The starting design is a 64-residue minibinder with two helices that lie against a protein of the SRPBCC family from Actinomycetes. Every structure and every effect on binding described here comes from computation, with nothing measured in the lab.

The target sequence is: MAYGEARLVMEQSPREIIEFVLDLHEYQKVDDKLAKVYRVERDGDEVVFRFRPRLMGLPGPVTTQRVAVNAAGDRIDVSGLPSWTDSFVRFHAFFHFSDVDEGTLVHRRVEFRFSPPMSWLMDRAVGRWLARDVPRELHNAREYLRNGSTSR

The starting binder is: MSIEKIVVALFLLLAFLGQRYEENKGSSSGKKIKRLLVIAYRLFYSAVVVLVKKEEEEEEEEEE

Predicted structure:
């Protein structure tokens, strides 16, 4: 399995961070993995969106993902819709939010499960890249929200 | 271009061709796309074999 993860504290509340994540046209500004967001369909705490992914700077085929907030409001899960690609690669990601004295502790993780023999090289290549990209994504998200709260 | 980026590029090429194949399945265009998929998959497999051998050689050097 290839993965990246990060933890950092954001000044905003969990709900404020969730609203940013669900606004995919805005979230793409901080996440390099979203090359272009096309259709976004929101129903409350659930979003289905169509986008062009980017892996290690390279564009992939347009795909659709589902974003869902749990009932407790402390976790977001992201996954691909069922697809013919499930035999080769499966995607899952999440955010988890915890209250701390300085704000919200955000735990972000992105996972790709490649089928053998692809996993032998893809796990190393994509995992190494995700180990750098996911912390960078979360840092960019914190700075974006920080600048928005101080900018008028 | 690093070997890791080449492997990911080949994977993405397979993904693009696979999407086209699913769109054209059962047509004459689908047969041509399937041939390209087989060629691209063989290139991907060859790259895997080369990189596994290279890593084995590097591990042997480090143990010395």
């Amino acid at each position: 399995m290839a993965y990246g993860e990060a933890r950092l504290v954001m000044e905003q509340s969990p709900r404020e961070i969730i609203e940013f994540v669900l606004d995919l046209h805005e979230y793409q500004k901080v996440d390099d993995k979203l090359a272009k967001v096309y259709r976004v369909e929101r129903d409350g705490d659930e979003v289905v969106f169509r986008f062009r992914p980017r892996l290690m700077g390279l564009p992939g085929p347009v795909t659709t993902q589902r974003v869902a907030v749990n009932a407790a409001g402390d976790r977001i899960d992201v996954s691909g819709l069922p697809s013919w690609t499930d035999s080769f690669v499966r995607f899952h990601a999440f955010f988890h939010f915890s209250d701390v004295d300085e704000g919200t502790l955000v735990h972000r993780r992105v996972e790709f499960r490649f089928s053998p023999p692809m996993s032998w090289l893809m796990d190393r290549a994509v995992g190494r890249w995700l180990a750098r990209d996911v912390p960078r994504e979360l840092h960019n998200a914190r700075e974006y929200l920080r600048n928005g709260s101080t900018s008028r | 271009m690093s070997i890791e980026k080449i492997v990911v590029a080949l994977f993405l090429l397979l993904a693009f061709l696979g999407q086209r194949y699913e769109e054209n399945k059962g047509s004459s265009s689908g047969k041509k796309i399937k041939r390209l998929l087989v060629i691209a998959y063989r290139l991907f497999y060859s790259a895997v074999v080369v990189l596994v051998k290279k890593e084995e050689e590097e591990e042997e050097e480090e143990e010395e």

The binder's first helix makes most of the contact. Its Val7, Val8 and Phe11 meet a greasy target surface that includes Met118, Leu121 and Met122, while its Leu12, Ala15, Phe16 and Gln19 follow a target loop from Leu58 to Val62. The second helix adds Phe44, Val48 and Leu51 to the greasy surface. At the edge, the binder's Glu4 and Glu55 both form salt bridges with the target's Arg124.

Each design is compared with the parent, meaning the best design so far, and a swap carries forward only when its design becomes the new parent.

What happens when the first helix takes V7E and F11M together?

Result: Predicted binding is weaker, and the parent stays. In the parent, Val7 touches the target's Leu121, and Phe11 nestles among Val89, Phe114, Met118 and Met122. The new design cannot be placed reliably on the target, so its contacts are unknown. A charge beside a leucine and the loss of a broad aromatic ring could each be costly, but their effects cannot be separated.

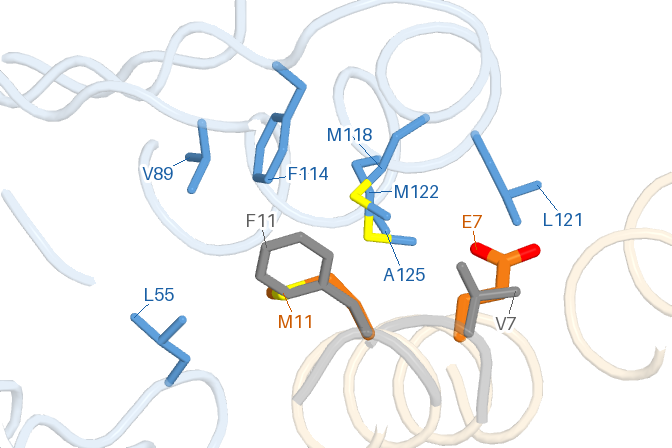
The V7E and F11M swaps near the target's Val89, Phe114, Met118, Leu121 and Met122, with old side chains in gray, new ones in orange and target residues in blue. Here and below, any dashes link polar atoms that lie close in one sampled model; the discussion ignores those that don't recur across predictions.

How does A15L, in the middle of the first helix, fare?

Result: The modelled interaction gets stronger, and this design becomes the parent. Alanine reaches only the target's Pro61, whereas leucine keeps that contact and extends to Trp84. Covering more nonpolar surface probably outweighs the loss of a hydrogen bond between the binder's Gln19 and the backbone of the target's Val62.

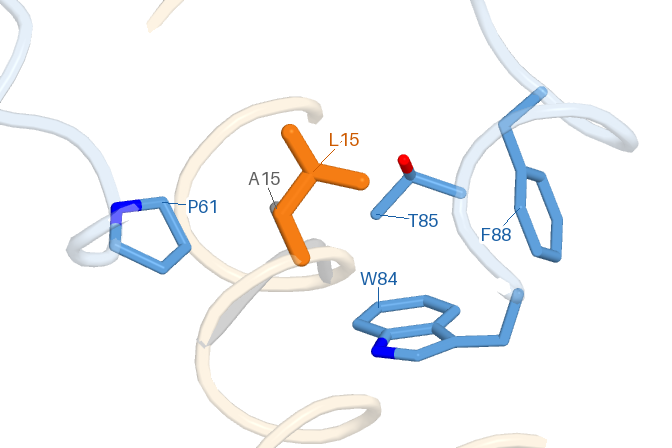
The A15L swap with the target's Pro61, Trp84, Thr85 and Phe88.

What does E58Y do, far along the second helix?

Result: Predicted binding is about the same, so Glu58 stays. Neither glutamate nor tyrosine holds a lasting contact with the target in this pose, which leaves the new ring with no obvious way to contribute.

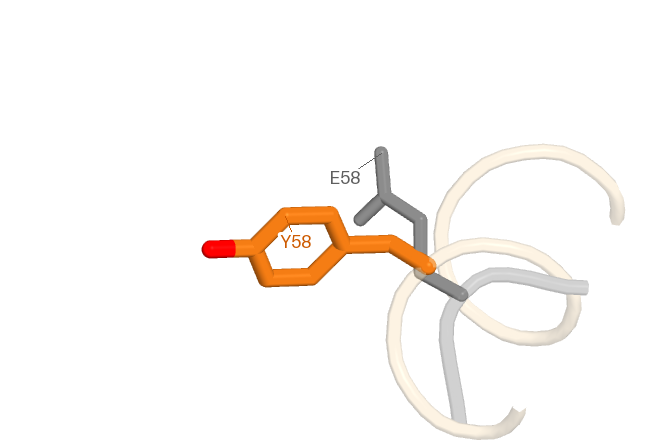
The E58Y swap, with the old binder laid onto the new pose and no target residue near enough to draw.

How about L51F, where the second helix meets the target?

Result: The swap is expected neither to help nor to hurt, and it is dropped. Leucine rests against the target's Leu121, and phenylalanine touches both Leu121 and Arg124. The larger side chain fits, but an added contact does not always bring a predicted gain.

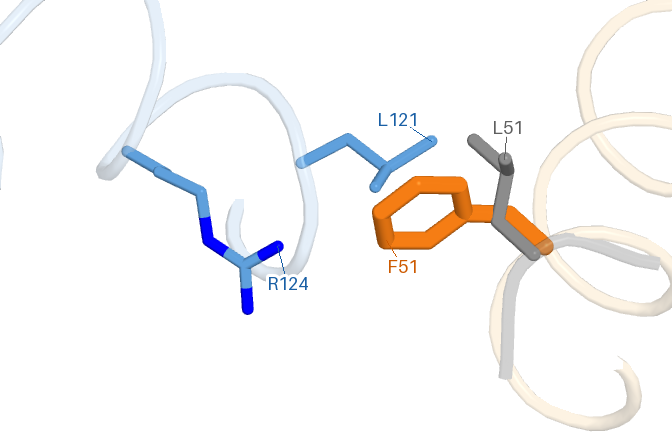
The L51F swap beside the target's Leu121 and Arg124.

Does Y45L, also on the second helix, make a difference?

Result: The modelled interaction is essentially unchanged, and the parent is retained. Tyr45 has no consistent partner on the target, and the leucine that replaces it finds none either.

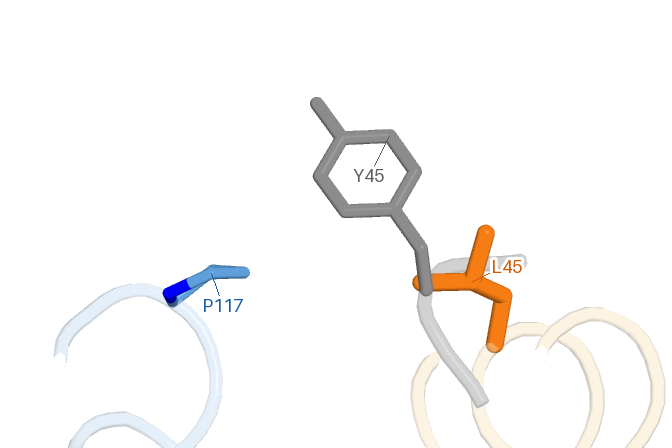
The Y45L swap and the target's Pro117.

What comes of F44Y, one position earlier?

Result: Predicted binding holds level, and Phe44 remains. Both rings lie against the target's Met118. Tyrosine differs only by a hydroxyl group, which picks up no new partner, so the ring that the two share seems to do the work.

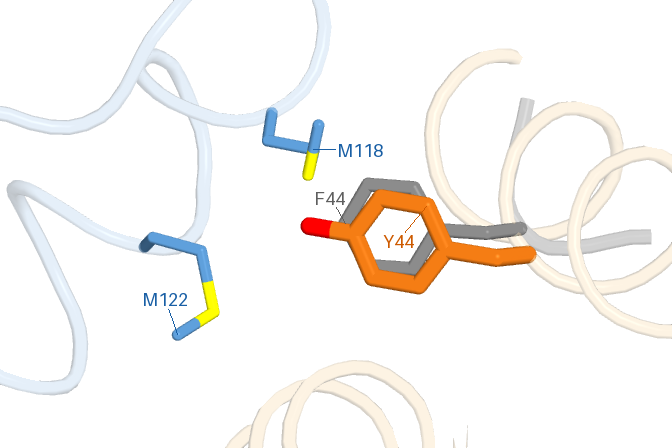
The F44Y swap next to the target's Met118 and Met122.

And if position 45 takes methionine, in Y45M?

Result: There is no real change in predicted binding, so the parent keeps its tyrosine. The flexible methionine does reach the target's Pro117, which tyrosine does not. With three different side chains performing alike, this position appears to matter little to the interface.

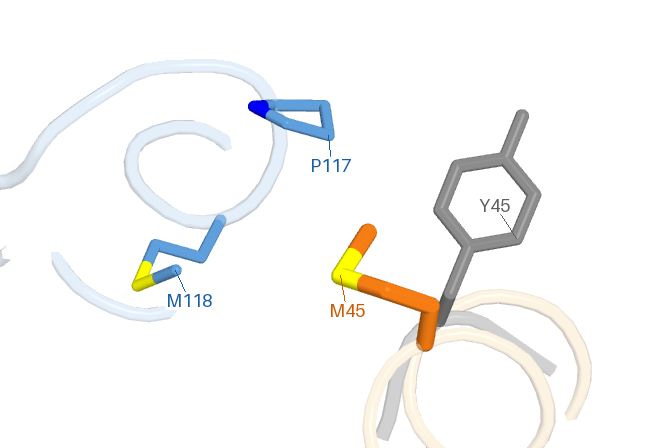
The Y45M swap near the target's Pro117 and Met118.

What is the effect of pairing F16D with E22Q on the first helix?

Result: Predicted binding is much stronger, and both swaps pass into the new parent. Phe16 lies along the target's Pro59, Gly60 and Pro61. Aspartate keeps only Pro61 among these, but forms a salt bridge with Arg52 on a target strand. At position 22, glutamine leans on the target's Trp84 just as glutamate does.

Contacts shift elsewhere too. The binder's Lys5 now touches the target's Met56 and hydrogen-bonds to its backbone, and Val8 reaches Leu58, while Phe11 loses Val89. The new charge pair is a plausible source of the gain, though neither swap is tested alone.

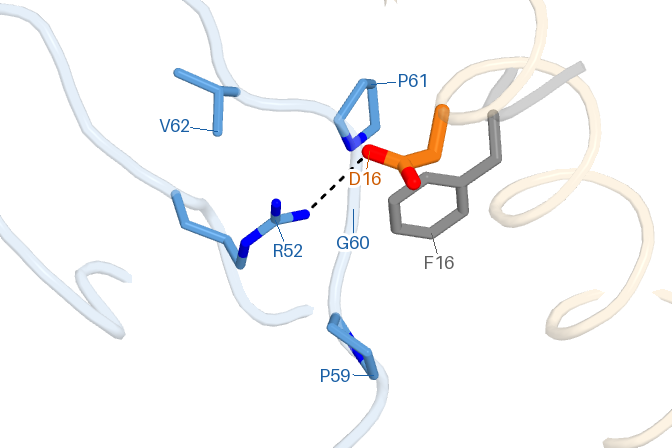
The F16D swap with the target's Arg52 and loop residues Pro59 to Val62.

How do L12E and E23I work out together?

Result: The pair is predicted to weaken binding sharply and is discarded. In the parent, Leu12 sits against the target's Leu55 and Leu58, while Glu23 has no regular contact. The variant yields no trustworthy pose. L12E is the likelier cause, since a charged group gives up favorable contact with water when pressed against leucines, but E23I may share the responsibility.

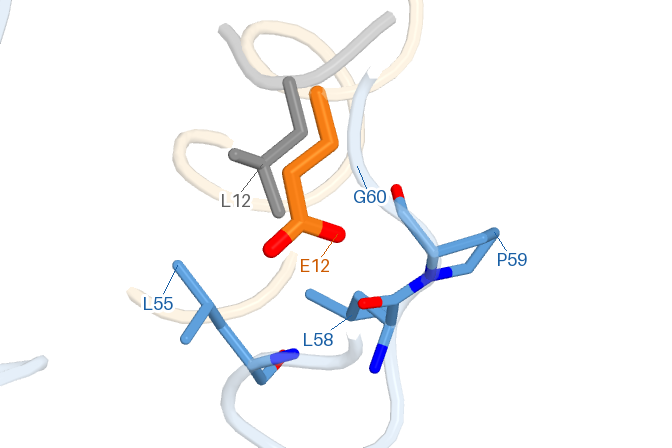
The L12E swap by the target's Leu55, Leu58, Pro59 and Gly60, with the variant laid onto the earlier design's pose.

What about one swap in each helix, A9L and E55V?

Result: The modelled interaction gets weaker, and neither swap is kept. Leucine at position 9 touches the target's Leu58, as alanine already does. At position 55, glutamate's salt bridge with the target's Arg124 gives way to a valine that only grazes it. Elsewhere, the binder's Phe11 regains Val89, and Val48 picks up Leu121 as Val7 loses it. This design alone cannot show which swap is responsible.

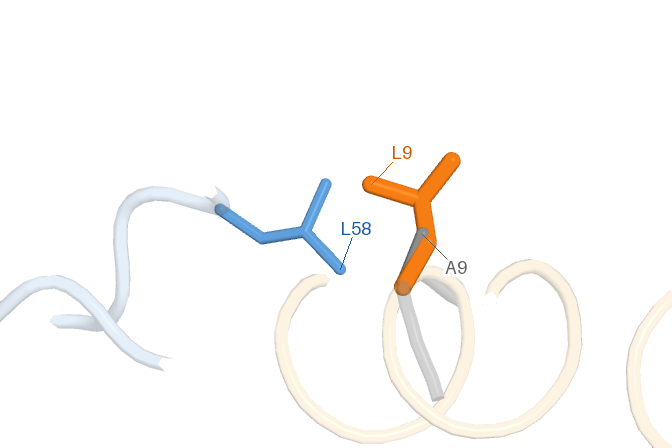
The A9L swap beside the target's Leu58.

Does K54L, on the second helix, change anything?

Result: Predicted binding stays where it is, and so does the parent. Neither lysine nor leucine engages the target in a sustained way, so the extra hydrophobic surface presumably has nothing to cover.

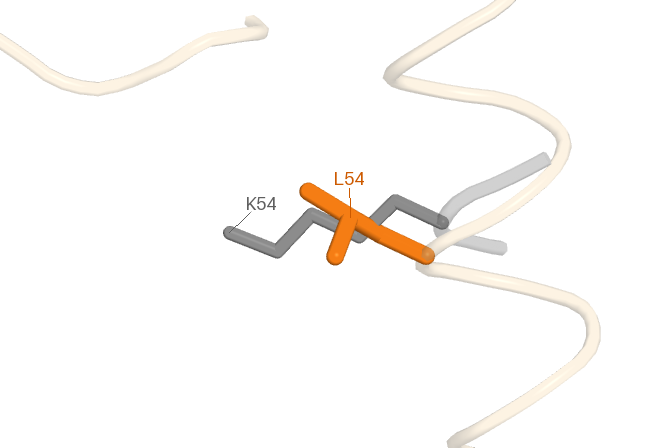
The K54L swap, with no target residue close enough to be shown.

Where does Q19T, back on the first helix, lead?

Result: It is predicted to strengthen binding, and Thr19 joins the parent. Glutamine by now forms a hydrogen bond with the target's Trp84, and threonine does the same, so the contacts do not explain the gain. One possibility is that the shorter side chain gives up less freedom of movement to make that bond.

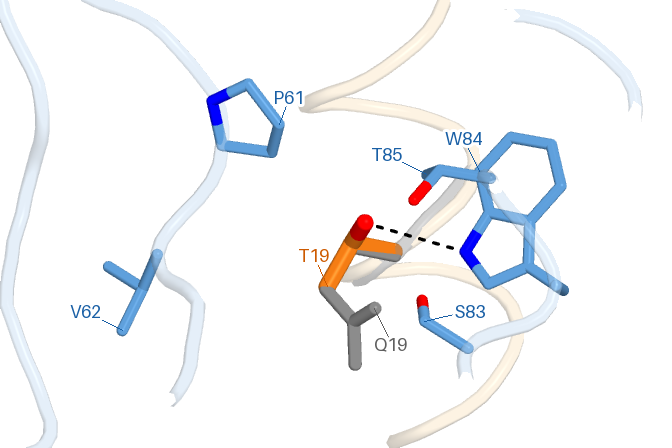
The Q19T swap among the target's Pro61, Val62, Ser83, Trp84 and Thr85.

What does V50I do in the second helix?

Result: The modelled interaction is about as strong as before, and Val50 stays. Isoleucine adds a single carbon at a position where neither side chain keeps in touch with the target.

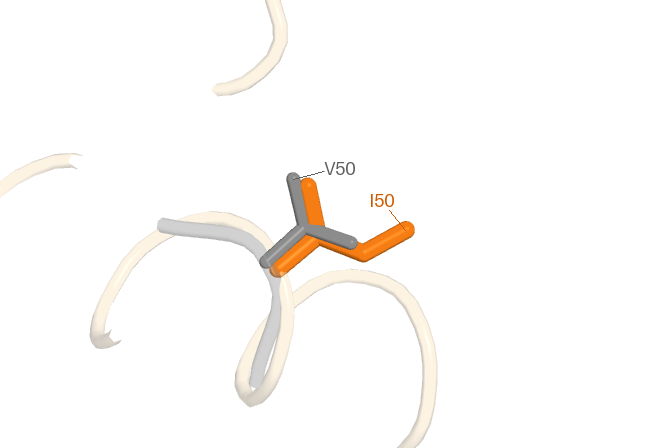
The V50I swap, with no target residue within drawing range.

How does A9L behave on its own?

Result: This swap is predicted to impair binding, so alanine is retained. Both side chains meet the target's Leu58, and the binder's Leu15 even gains a contact with Thr85, so the contacts offer no clear reason. The extra bulk may sit awkwardly against the target loop. It also suggests that A9L contributed to the weaker prediction when paired with E55V.

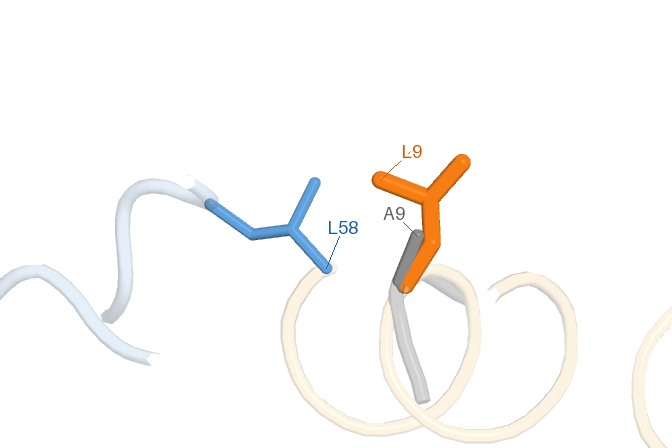
The lone A9L swap and the target's Leu58.

What follows from reversing a charge with E55R?

Result: The swap is expected to help, and it enters the parent. The salt bridge from position 55 to the target's Arg124 disappears, leaving two positive charges close together. In exchange, arginine lies against the target's Trp120 and hydrogen-bonds to the backbone of Trp120 and Leu121. Its long stem and hydrogen-bond donors, which the valine tried earlier lacks, apparently outweigh the repulsion.

The rest of the interface adjusts as well. The target's Leu121 trades the binder's Glu4 and Val7 for Val48, Phe11 recovers the target's Val89, and Leu15 shifts from Phe88 to Thr85.

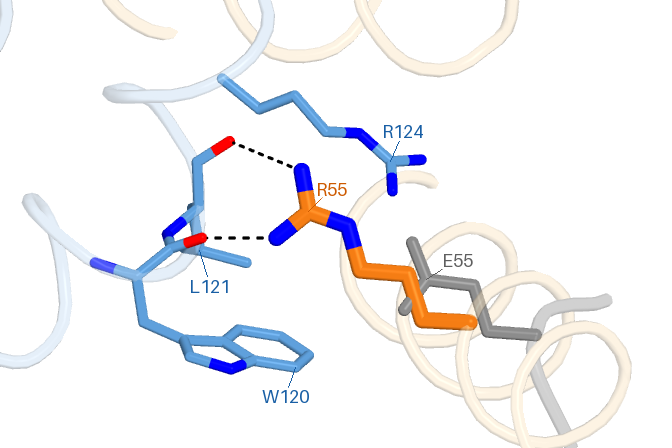
The E55R swap with the target's Trp120, Leu121 and Arg124.

How does L14F, on the first helix, turn out?

Result: Predicted binding is weaker, and Leu14 remains. Leucine just brushes the target's Trp84, while phenylalanine settles against Trp84 and Phe88, and the binder's Leu15 regains Phe88. These added contacts leave the decline unexplained, although fitting the rigid ring could introduce strain.

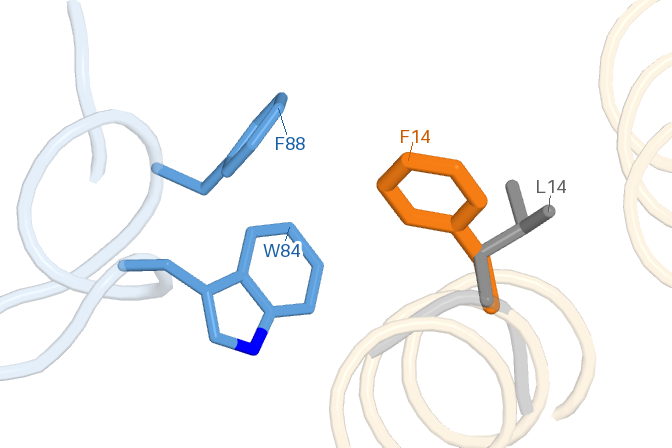
The L14F swap next to the target's Trp84 and Phe88.

The best design overall carries A15L, F16D, E22Q, Q19T and E55R. Its predicted binding is far stronger than that of the start, and its interface is modelled with confidence.

Its sequence is: MSIEKIVVALFLLLLDLGTRYQENKGSSSGKKIKRLLVIAYRLFYSAVVVLVKKREEEEEEEEE

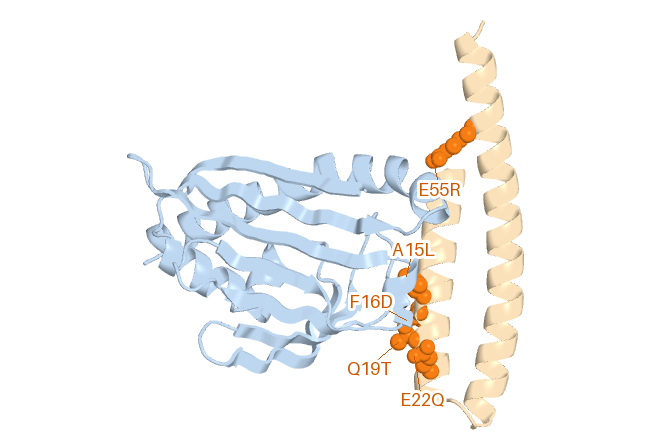
The whole final complex, with the target in pale blue, the binder in pale orange and the side chains that differ from the start as orange spheres.

For this target, the predictions favor a hydrophobic stripe along the binder's first helix. Val8 and Leu12 cover the target loop around Leu55, Met56 and Leu58, Phe11 sits among Phe88, Val89, Phe114, Met118 and Met122, and Leu15 spans Pro61 and Trp84. On the second helix, an aromatic ring at position 44 meets the target's Met118, while Val48 and Val52 cover Leu121 and Trp120.

Around that core, the favored design places polar side chains next to specific partners. Asp16 pairs with the target's Arg52, Lys5 bonds to the backbone of Met56, and Thr19 and Gln22 meet Trp84. Arg55 reaches Trp120 and the neighboring backbone, while the target's Arg124 forms salt bridges with Glu4 and, in this pose, Glu58.

The predictions argue against leucine at binder position 9 and phenylalanine at position 14. They also suggest keeping acidic residues out of the greasy contacts at positions 7 and 12, although that evidence comes from paired swaps. The changes tried at positions 44, 45, 50, 51, 54 and 58 make little difference, so added bulk or hydrophobicity alone is no reliable route to stronger predicted binding.